Biochemist: How does a small helical binder grip a surface that mixes long, charged side chains with exposed hydrophobic ones?

Structural biologist: That is the problem on regulatory protein RecX from Nevskiaceae. Every structure and outcome we discuss is computed, not measured.

Biochemist: The target sequence is: MSPEAARAKALRLLGRREHSARQLSHKLKAGGAESETADSVIASLAESGWQSDPRYAETLVRSRIGQGYGPLRIRAELAMAGLPDHLIREALDTADCDWTQLAIETQARRFGAPPATIDEKQKQWRTLAQRGFGSEHIRAAIQGAEDAFDD

The starting binder, our first running best, is: LKELLKNKKYRKIYEKYLKKAVKLFKKAMDSDDPDEIKDAFMGAFVDIIFAMRKELKKQGLKKQAKEVIKNYPEITAEVVKEVASQ

Backbone model:
Amino acid sequence: MSPEAARAKALRLLGRREHSARQLSHKLKAGGAESETADSVIASLAESGWQSDPRYAETLVRSRIGQGYGPLRIRAELAMAGLPDHLIREALDTADCDWTQLAIETQARRFGAPPATIDEKQKQWRTLAQRGFGSEHIRAAIQGAEDAFDD
Amino acid sequence: LKELLKNKKYRKIYEKYLKKAVKLFKKAMDSDDPDEIKDAFMGAFVDIIFAMRKELKKQGLKKQAKEVIKNYPEITAEVVKEVASQ
């Protein structure tokens, strides 16, 4: 893949949505770009402001909060996208989300009612954990959540 | 978590399941469709946490098994850290 073709592909990808530098590099290399070509194109696009890891992180955090996802999932997604820990912390701090309240709202939206049985408590706990909420958030969203796994 | 890792029996089981979770995270990082893989990933990760709890109970480590439900956020952080170090 020529540098011109790699740049054109990168611009098309960024025109659809934000990408992290790692995501963009992976897609360019999958398309046949050599590592040096992909790195040079991405560095140029980052310098011009077309690509931005901080903006990618902020956009992802906002989107996932709106979908009812918790901070553990968001941290994992940003780390998988190749962001360093300090950018992940900054993006989450900027969002200033009440994760406990989000977990409460997400439980209500997905299930409609509090769990009536131990089996329902376990299922709802697993669902909120899968969405990336922490134990304290789930305890606030599900009455007696700790009792669901007592033997 | 640090206190629990001092128990040799617990540490062996913890390391076994940590390896499974790290392998799962690495597979998700190589995906061409990250949203669908990430949903399946979080489900499988929670399954790993519950499998760890079950094995701890089987090994007579009931107190430690109860703590796994409390400590899974720290376990998640360790998996992310391990993957990022590569």
């Amino acid at each position: 893949m020529s540098p011109e073709a790699a740049r054109a592909k990168a611009l098309r990808l960024l025109g659809r949505r934000e990408h992290s530098a790692r995501q963009l590099s992976h897609k360019l290399k999958a398309g046949g770009a050599e590592s040096e070509t992909a790195d040079s194109v991405i560095a140029s696009l980052a310098e011009s402001g077309w690509q931005s890891d901080p903006r990618y992180a902020e956009t992802l955090v906002r989107s996932r909060i709106g979908q009812g996802y918790g901070p553990l999932r968001i941290r994992a997604e940003l780390a998988m996208a190749g962001l360093p820990d300090h950018l992940i912390r900054e993006a989450l701090d900027t969002a200033d989300c009440d994760w406990t309240q989000l977990a409460i709202e997400t439980q209500a939206r997905r299930f409609g009612a509090p769990p009536a049985t131990i089996d329902e408590k376990q299922k709802q706990w697993r669902t909120l954990a899968q969405r990336g909420f922490g134990s304290e958030h789930i305890r606030a969203a599900i009455q007696g959540a700790e009792d669901a796994f007592d033997d | 978590l640090k206190e629990l890792l001092k128990n040799k029996k617990y540490r062996k089981i913890y390391e076994k399941y940590l390896k499974k979770a790290v392998k799962l995270f690495k597979k998700a990082m190589d995906s061409d469709d990250p949203d669908e893989i990430k949903d399946a990933f979080m489900g499988a990760f929670v399954d790993i946490i519950f499998a760890m709890r079950k094995e701890l109970k089987k090994q007579g480590l009931k107190k430690q098994a109860k703590e796994v439900i409390k400590n899974y956020p720290e376990i998640t952080a360790e998996v992310v850290k391990e993957v990022a170090s590569q």

Binder Y72 touches target L72, W125, A129, G134 and S135, and hydrogen-bonds to the F133 backbone. Does Y72P compromise recognition?

Structural biologist: Yes, predicted recognition suffers. Proline makes no lasting contact, and probably strains the binder's fourth helix too.

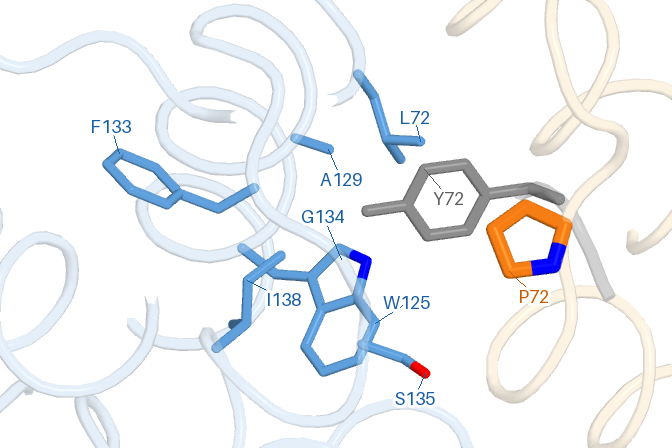
Y72P near target L72, W125 and F133, with the old side chain gray, the new one orange and target residues blue. Each close-up shows one of several predicted models, with close polar atoms joined by dashes; only those that persist from model to model count as bonds in the text.

Biochemist: Binder F25 rests on target A76 and M80, and binder P73 on target L72 and G134. Do F25Y and P73D weaken or strengthen binding?

Structural biologist: Neither; predicted binding is steady. The tyrosine hydrogen-bonds to target R22 and the M80 backbone, the aspartate to target S135. Lost packing may offset those gains.

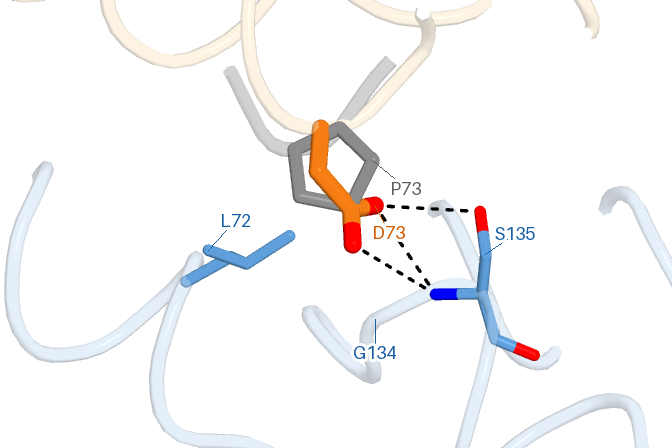
P73D with target L72, G134 and S135.

Biochemist: Binder D39 and K66 form salt bridges with target R73 and D150, respectively. Any benefit from D39P with K66Q?

Structural biologist: No predicted benefit, no harm. Both bridges vanish, suggesting they contribute little here.

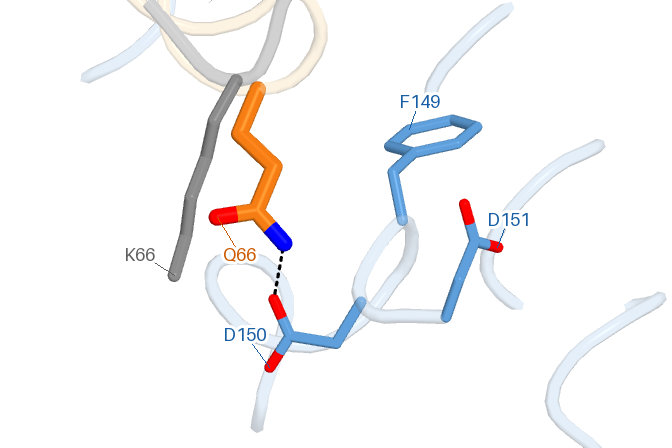
K66Q with target F149, D150 and D151.

Biochemist: The backbone of binder K70 hydrogen-bonds to target S135. Would you keep K70D or drop it?

Structural biologist: Either way; modelled binding doesn't shift. Aspartate retains that bond and pairs with target R139, to no evident advantage. The starting binder stays.

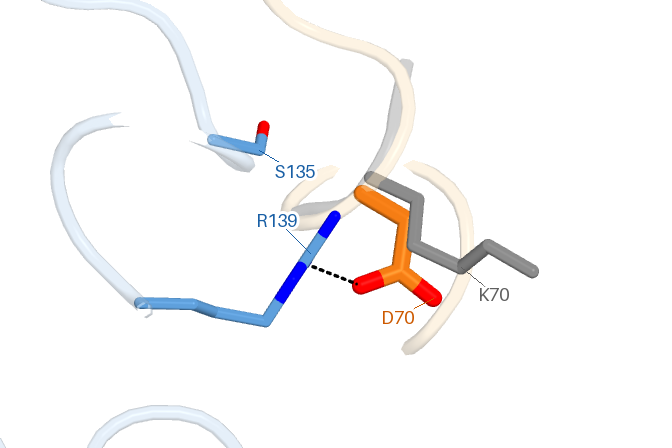
K70D with target S135 and R139.

Biochemist: Binder G43 grazes target Q130, and binder A84 has no stable partner. Do G43A and A84V compromise recognition?

Structural biologist: No, predicted recognition improves, making this candidate the running best. Alanine meets target Q130, and valine covers target A79 and M80. Both add nonpolar contact, and alanine may steady the third helix, but their contributions can't be separated.

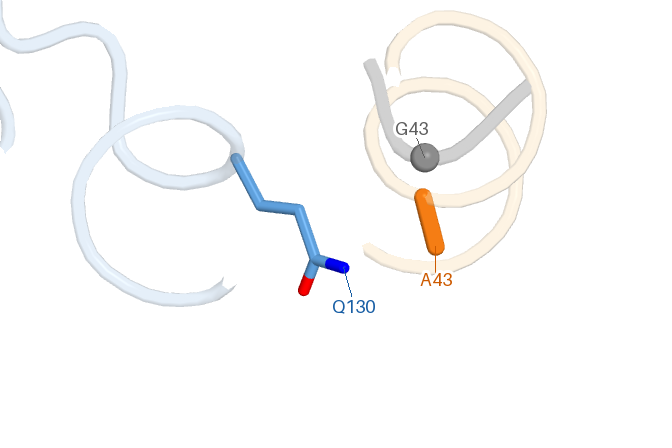
G43A with target Q130.

Biochemist: Binder F50 lies against target W125, R126 and F149. Does F50L weaken or strengthen binding?

Structural biologist: It strengthens predicted binding and is carried forward. Leucine keeps all those partners, while binder R53 gains a salt bridge to target D150. Perhaps the smaller side chain fits more comfortably between the aromatic rings.

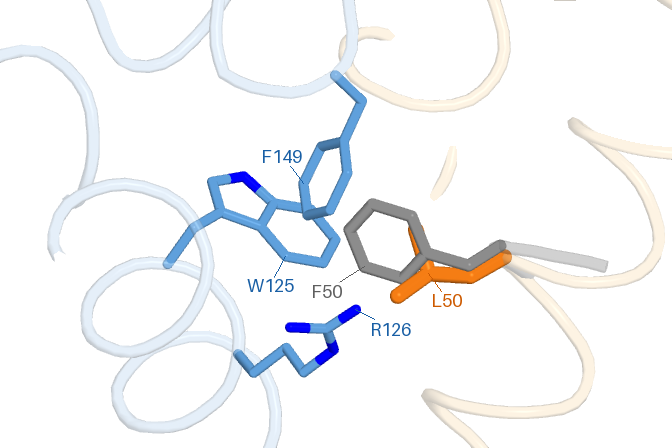
F50L with target W125, R126 and F149.

Biochemist: Binder F25 now rests on target M80, and binder K66 only brushes target D150. Any benefit from F25H with K66R?

Structural biologist: None; the pair is a predicted liability. Arginine bridges to target D147 and D150, but histidine nearly loses target M80. Giving up hydrophobic contact may cost more than those bridges return, though either mutation could be responsible.

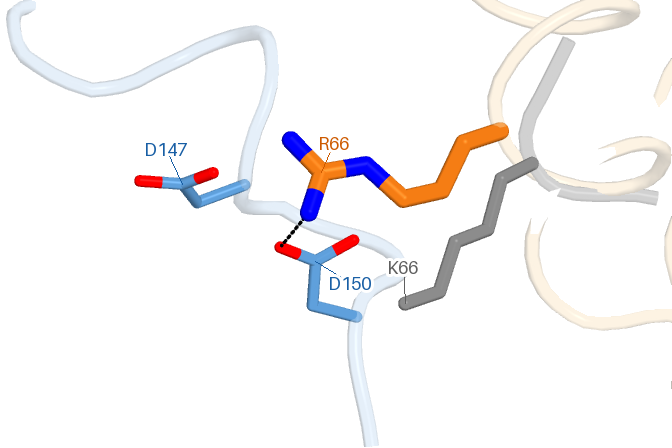
K66R with target D147 and D150.

Biochemist: Binder M42 spans target R73 and Q130. Keep M42L or drop it?

Structural biologist: Drop it; predicted binding suffers badly. Leucine touches only target R73, and binder E36 and I37 lose contacts too. Methionine's flexible, unbranched reach probably suits this gap better.

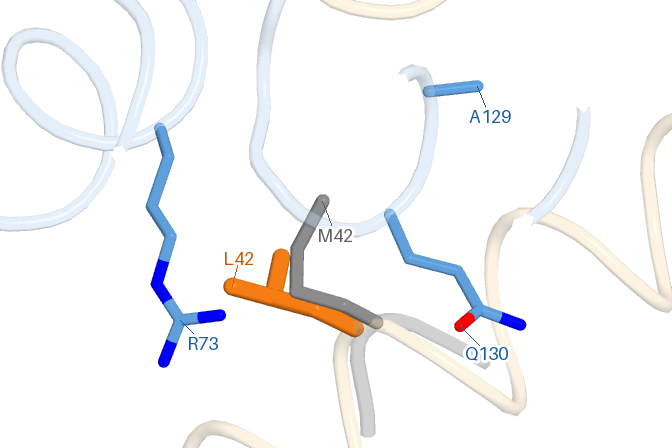
M42L with target R73, A129 and Q130.

Biochemist: Binder K8 makes no persistent contact, while binder V80 sits against target A76. Do K8P and V80T compromise recognition?

Structural biologist: Yes, severely, in the prediction. Proline stays off the interface, and threonine only skims target A76 and A79. A hydroxyl may suit that nonpolar patch poorly, or proline may disturb the second helix.

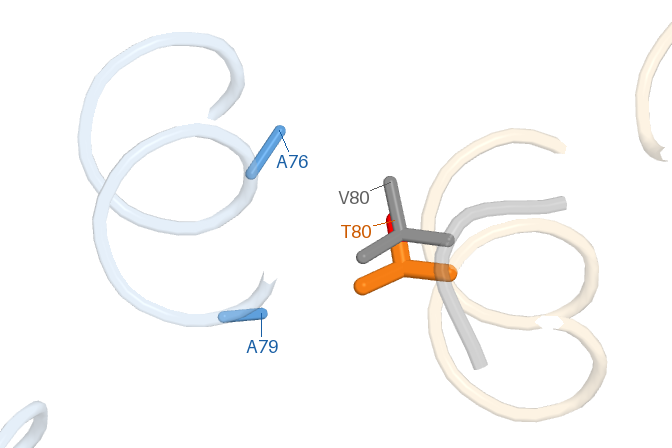
V80T with target A76 and A79.

Biochemist: Binder K38 grazes target R73, binder Y72 has its broad contact from target L72 to S135, and binder P73 touches target L72 and G134. Do K38I, Y72L and P73E weaken or strengthen binding?

Structural biologist: Neither, by prediction, so the running best stands. Leucine retains only target L72, but isoleucine meets target R73, E77 and M80, and glutamate hydrogen-bonds to target S135 and the E136 backbone. These gains may compensate for the missing ring.

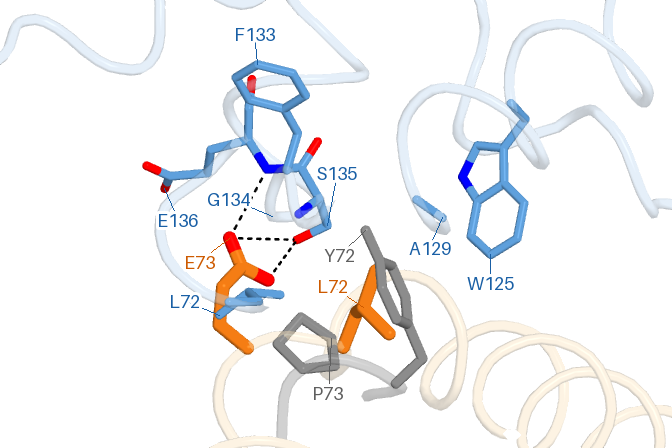
Y72L and P73E with target L72, W125, S135 and E136.

Biochemist: Binder D39 bonds to target Y69 and R73; binder I69 contacts target W125, F149 and S135. Any benefit from D39Q with I69V?

Structural biologist: None; they are a large predicted liability, and the binder shifts. Glutamine still hydrogen-bonds to both partners, but valine loses steady contact. Since an earlier candidate tolerates losing D39, I suspect the shortened side chain at 69, without proof.

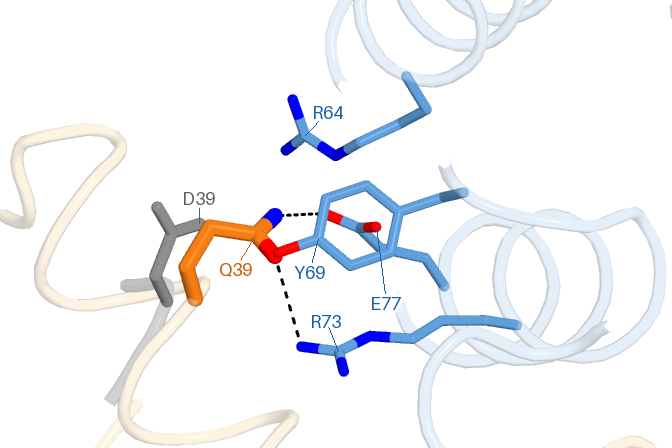
D39Q with target R64, Y69, R73 and E77, the old binder overlaid on the new pose.

Biochemist: Binder D35 pairs with target R17 and K27, and binder V46 nestles against target A129 and Q130. Keep D35Q with V46L, or drop them?

Structural biologist: Drop them; computed binding falls sharply. The binder moves, glutamine bonds to target Q67 and R73 instead, and leucine additionally touches target W125 and R126. Lost charge or extra bulk could explain the displacement.

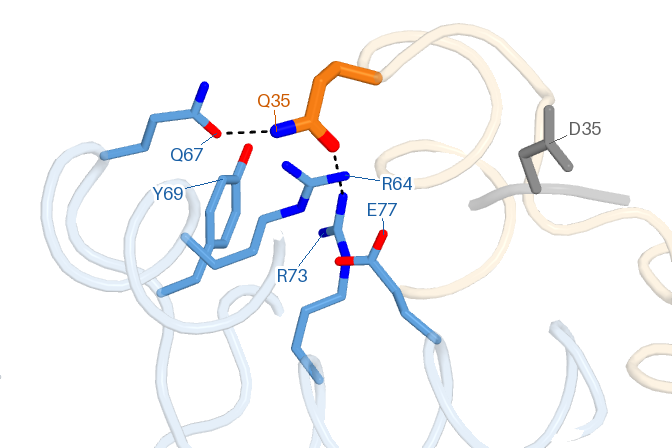
D35Q with target Q67 and R73, the old binder overlaid on the new pose.

Biochemist: Binder F25 touches target M80, binder K66 skims target D150, and the binder's K70 backbone bonds to target S135. Do F25L, K66Q and K70Y compromise recognition?

Structural biologist: No, modelled recognition improves, and this becomes the running best. Leucine holds target M80, glutamine makes little contact, and tyrosine keeps the backbone bond while lying against target E146. The pose shifts, pairing binder D30 with target R22 and binder D32 with target R17. The new packing and bridges may both help; no mutation earns sole credit.

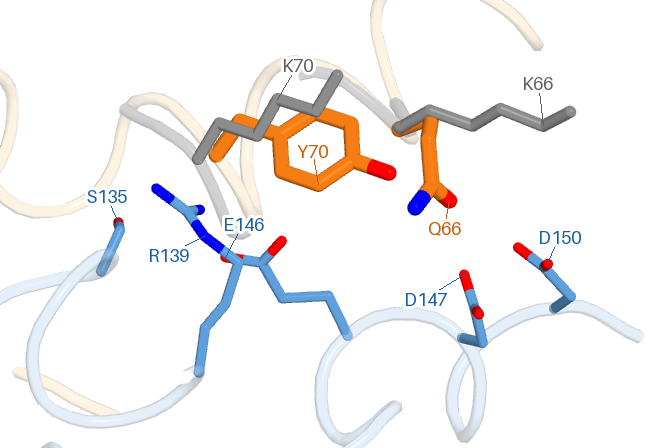
K70Y and K66Q with target S135, E146 and D150.

Biochemist: Binder D30, in a loop, pairs with target R22 and touches H26; binder I37 brushes target R73. Do D30F and I37V weaken or strengthen binding?

Structural biologist: They greatly weaken predicted binding. Phenylalanine hardly reaches those partners, valine loses contact, and binder D32's bridge to target R17 disappears. This basic patch probably prefers an acidic loop, though I37V may contribute.

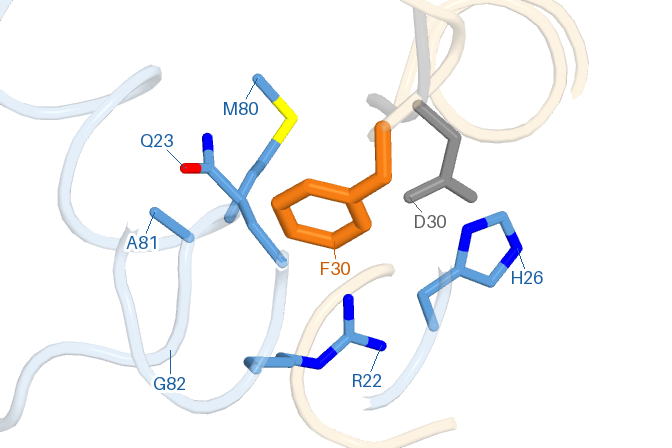
D30F with target R22 and H26.

Biochemist: Binder K38 grazes target R73 and Q130; binder F41 covers target R73, A76, E77 and M80; binder L50 meets target W125, R126 and F149. Any benefit from K38R, F41Y and L50R?

Structural biologist: None; the predicted loss is large, and the pose changes. R38 makes only glancing contact, Y41 loses target E77 and M80, and R50 loses all its partners. A positive charge beside target R126 plausibly hurts, but the mutations aren't separable.

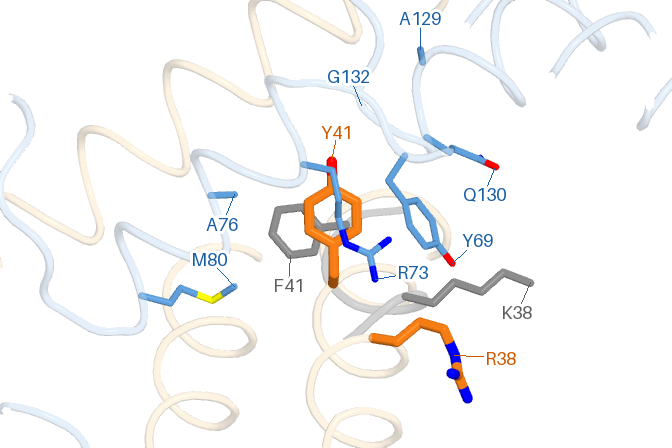
F41Y and K38R with target R73, A76 and M80.

Biochemist: Binder Y70 lies against target E146, its backbone bonded to target S135. Keep Y70D or drop it?

Structural biologist: Drop it; predicted binding is far worse. Aspartate again pairs with target R139, but the E146 contact goes, as do the binder loop's bridges to target R17 and R22. Aspartate merely matched lysine earlier, so tyrosine probably offers packing that neither supplies, supporting this pose.

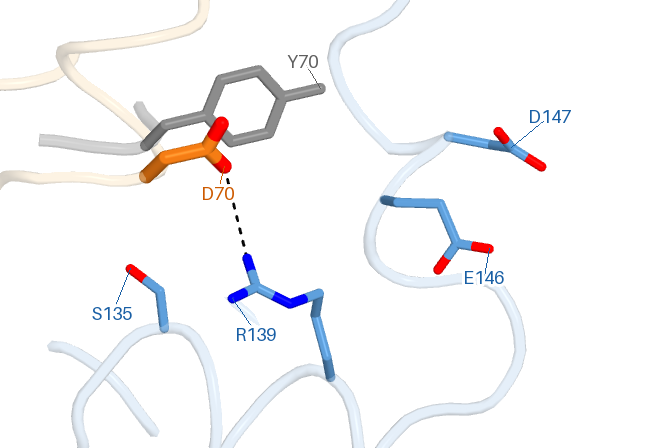
Y70D with target S135, R139 and E146.

Biochemist: Which candidate is best overall?

Structural biologist: The one carrying F25L, G43A, F50L, K66Q, K70Y and A84V, which has a confidently modelled interface and is predicted to bind far better than the start: LKELLKNKKYRKIYEKYLKKAVKLLKKAMDSDDPDEIKDAFMAAFVDIILAMRKELKKQGLKKQAQEVIYNYPEITAEVVKEVVSQ

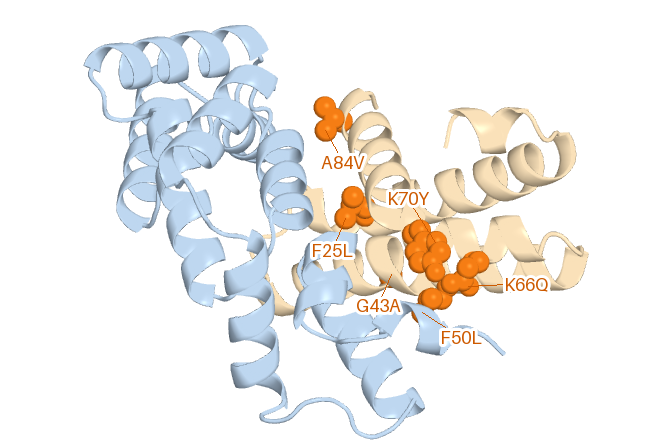
The final complex, target pale blue and binder pale orange, with side chains that differ from the start as orange spheres.

Biochemist: So what does this target want?

Structural biologist: The predictions favor closely fitted nonpolar side chains on two patches. Binder L25, F41, V80 and V84 cover the one around target A76, A79 and M80. Binder V46, L50, I69 and Y72 cover the one around target W125, A129 and F149, with leucine preferred over phenylalanine at 50. They also favor flexible methionine at binder 42 by target Q130, tyrosine at binder 70 against target E146, and acidic binder residues 30 and 32 facing target R22, R17 and K27.

They argue against proline at binder 72, leucine at 42, and trading the tyrosine at 70 for a salt bridge. Less certainly, since those mutations come in combinations, they discourage more polar side chains at binder 25, 41, 50 and 80, a shorter one at 69, and a bulkier one at 46.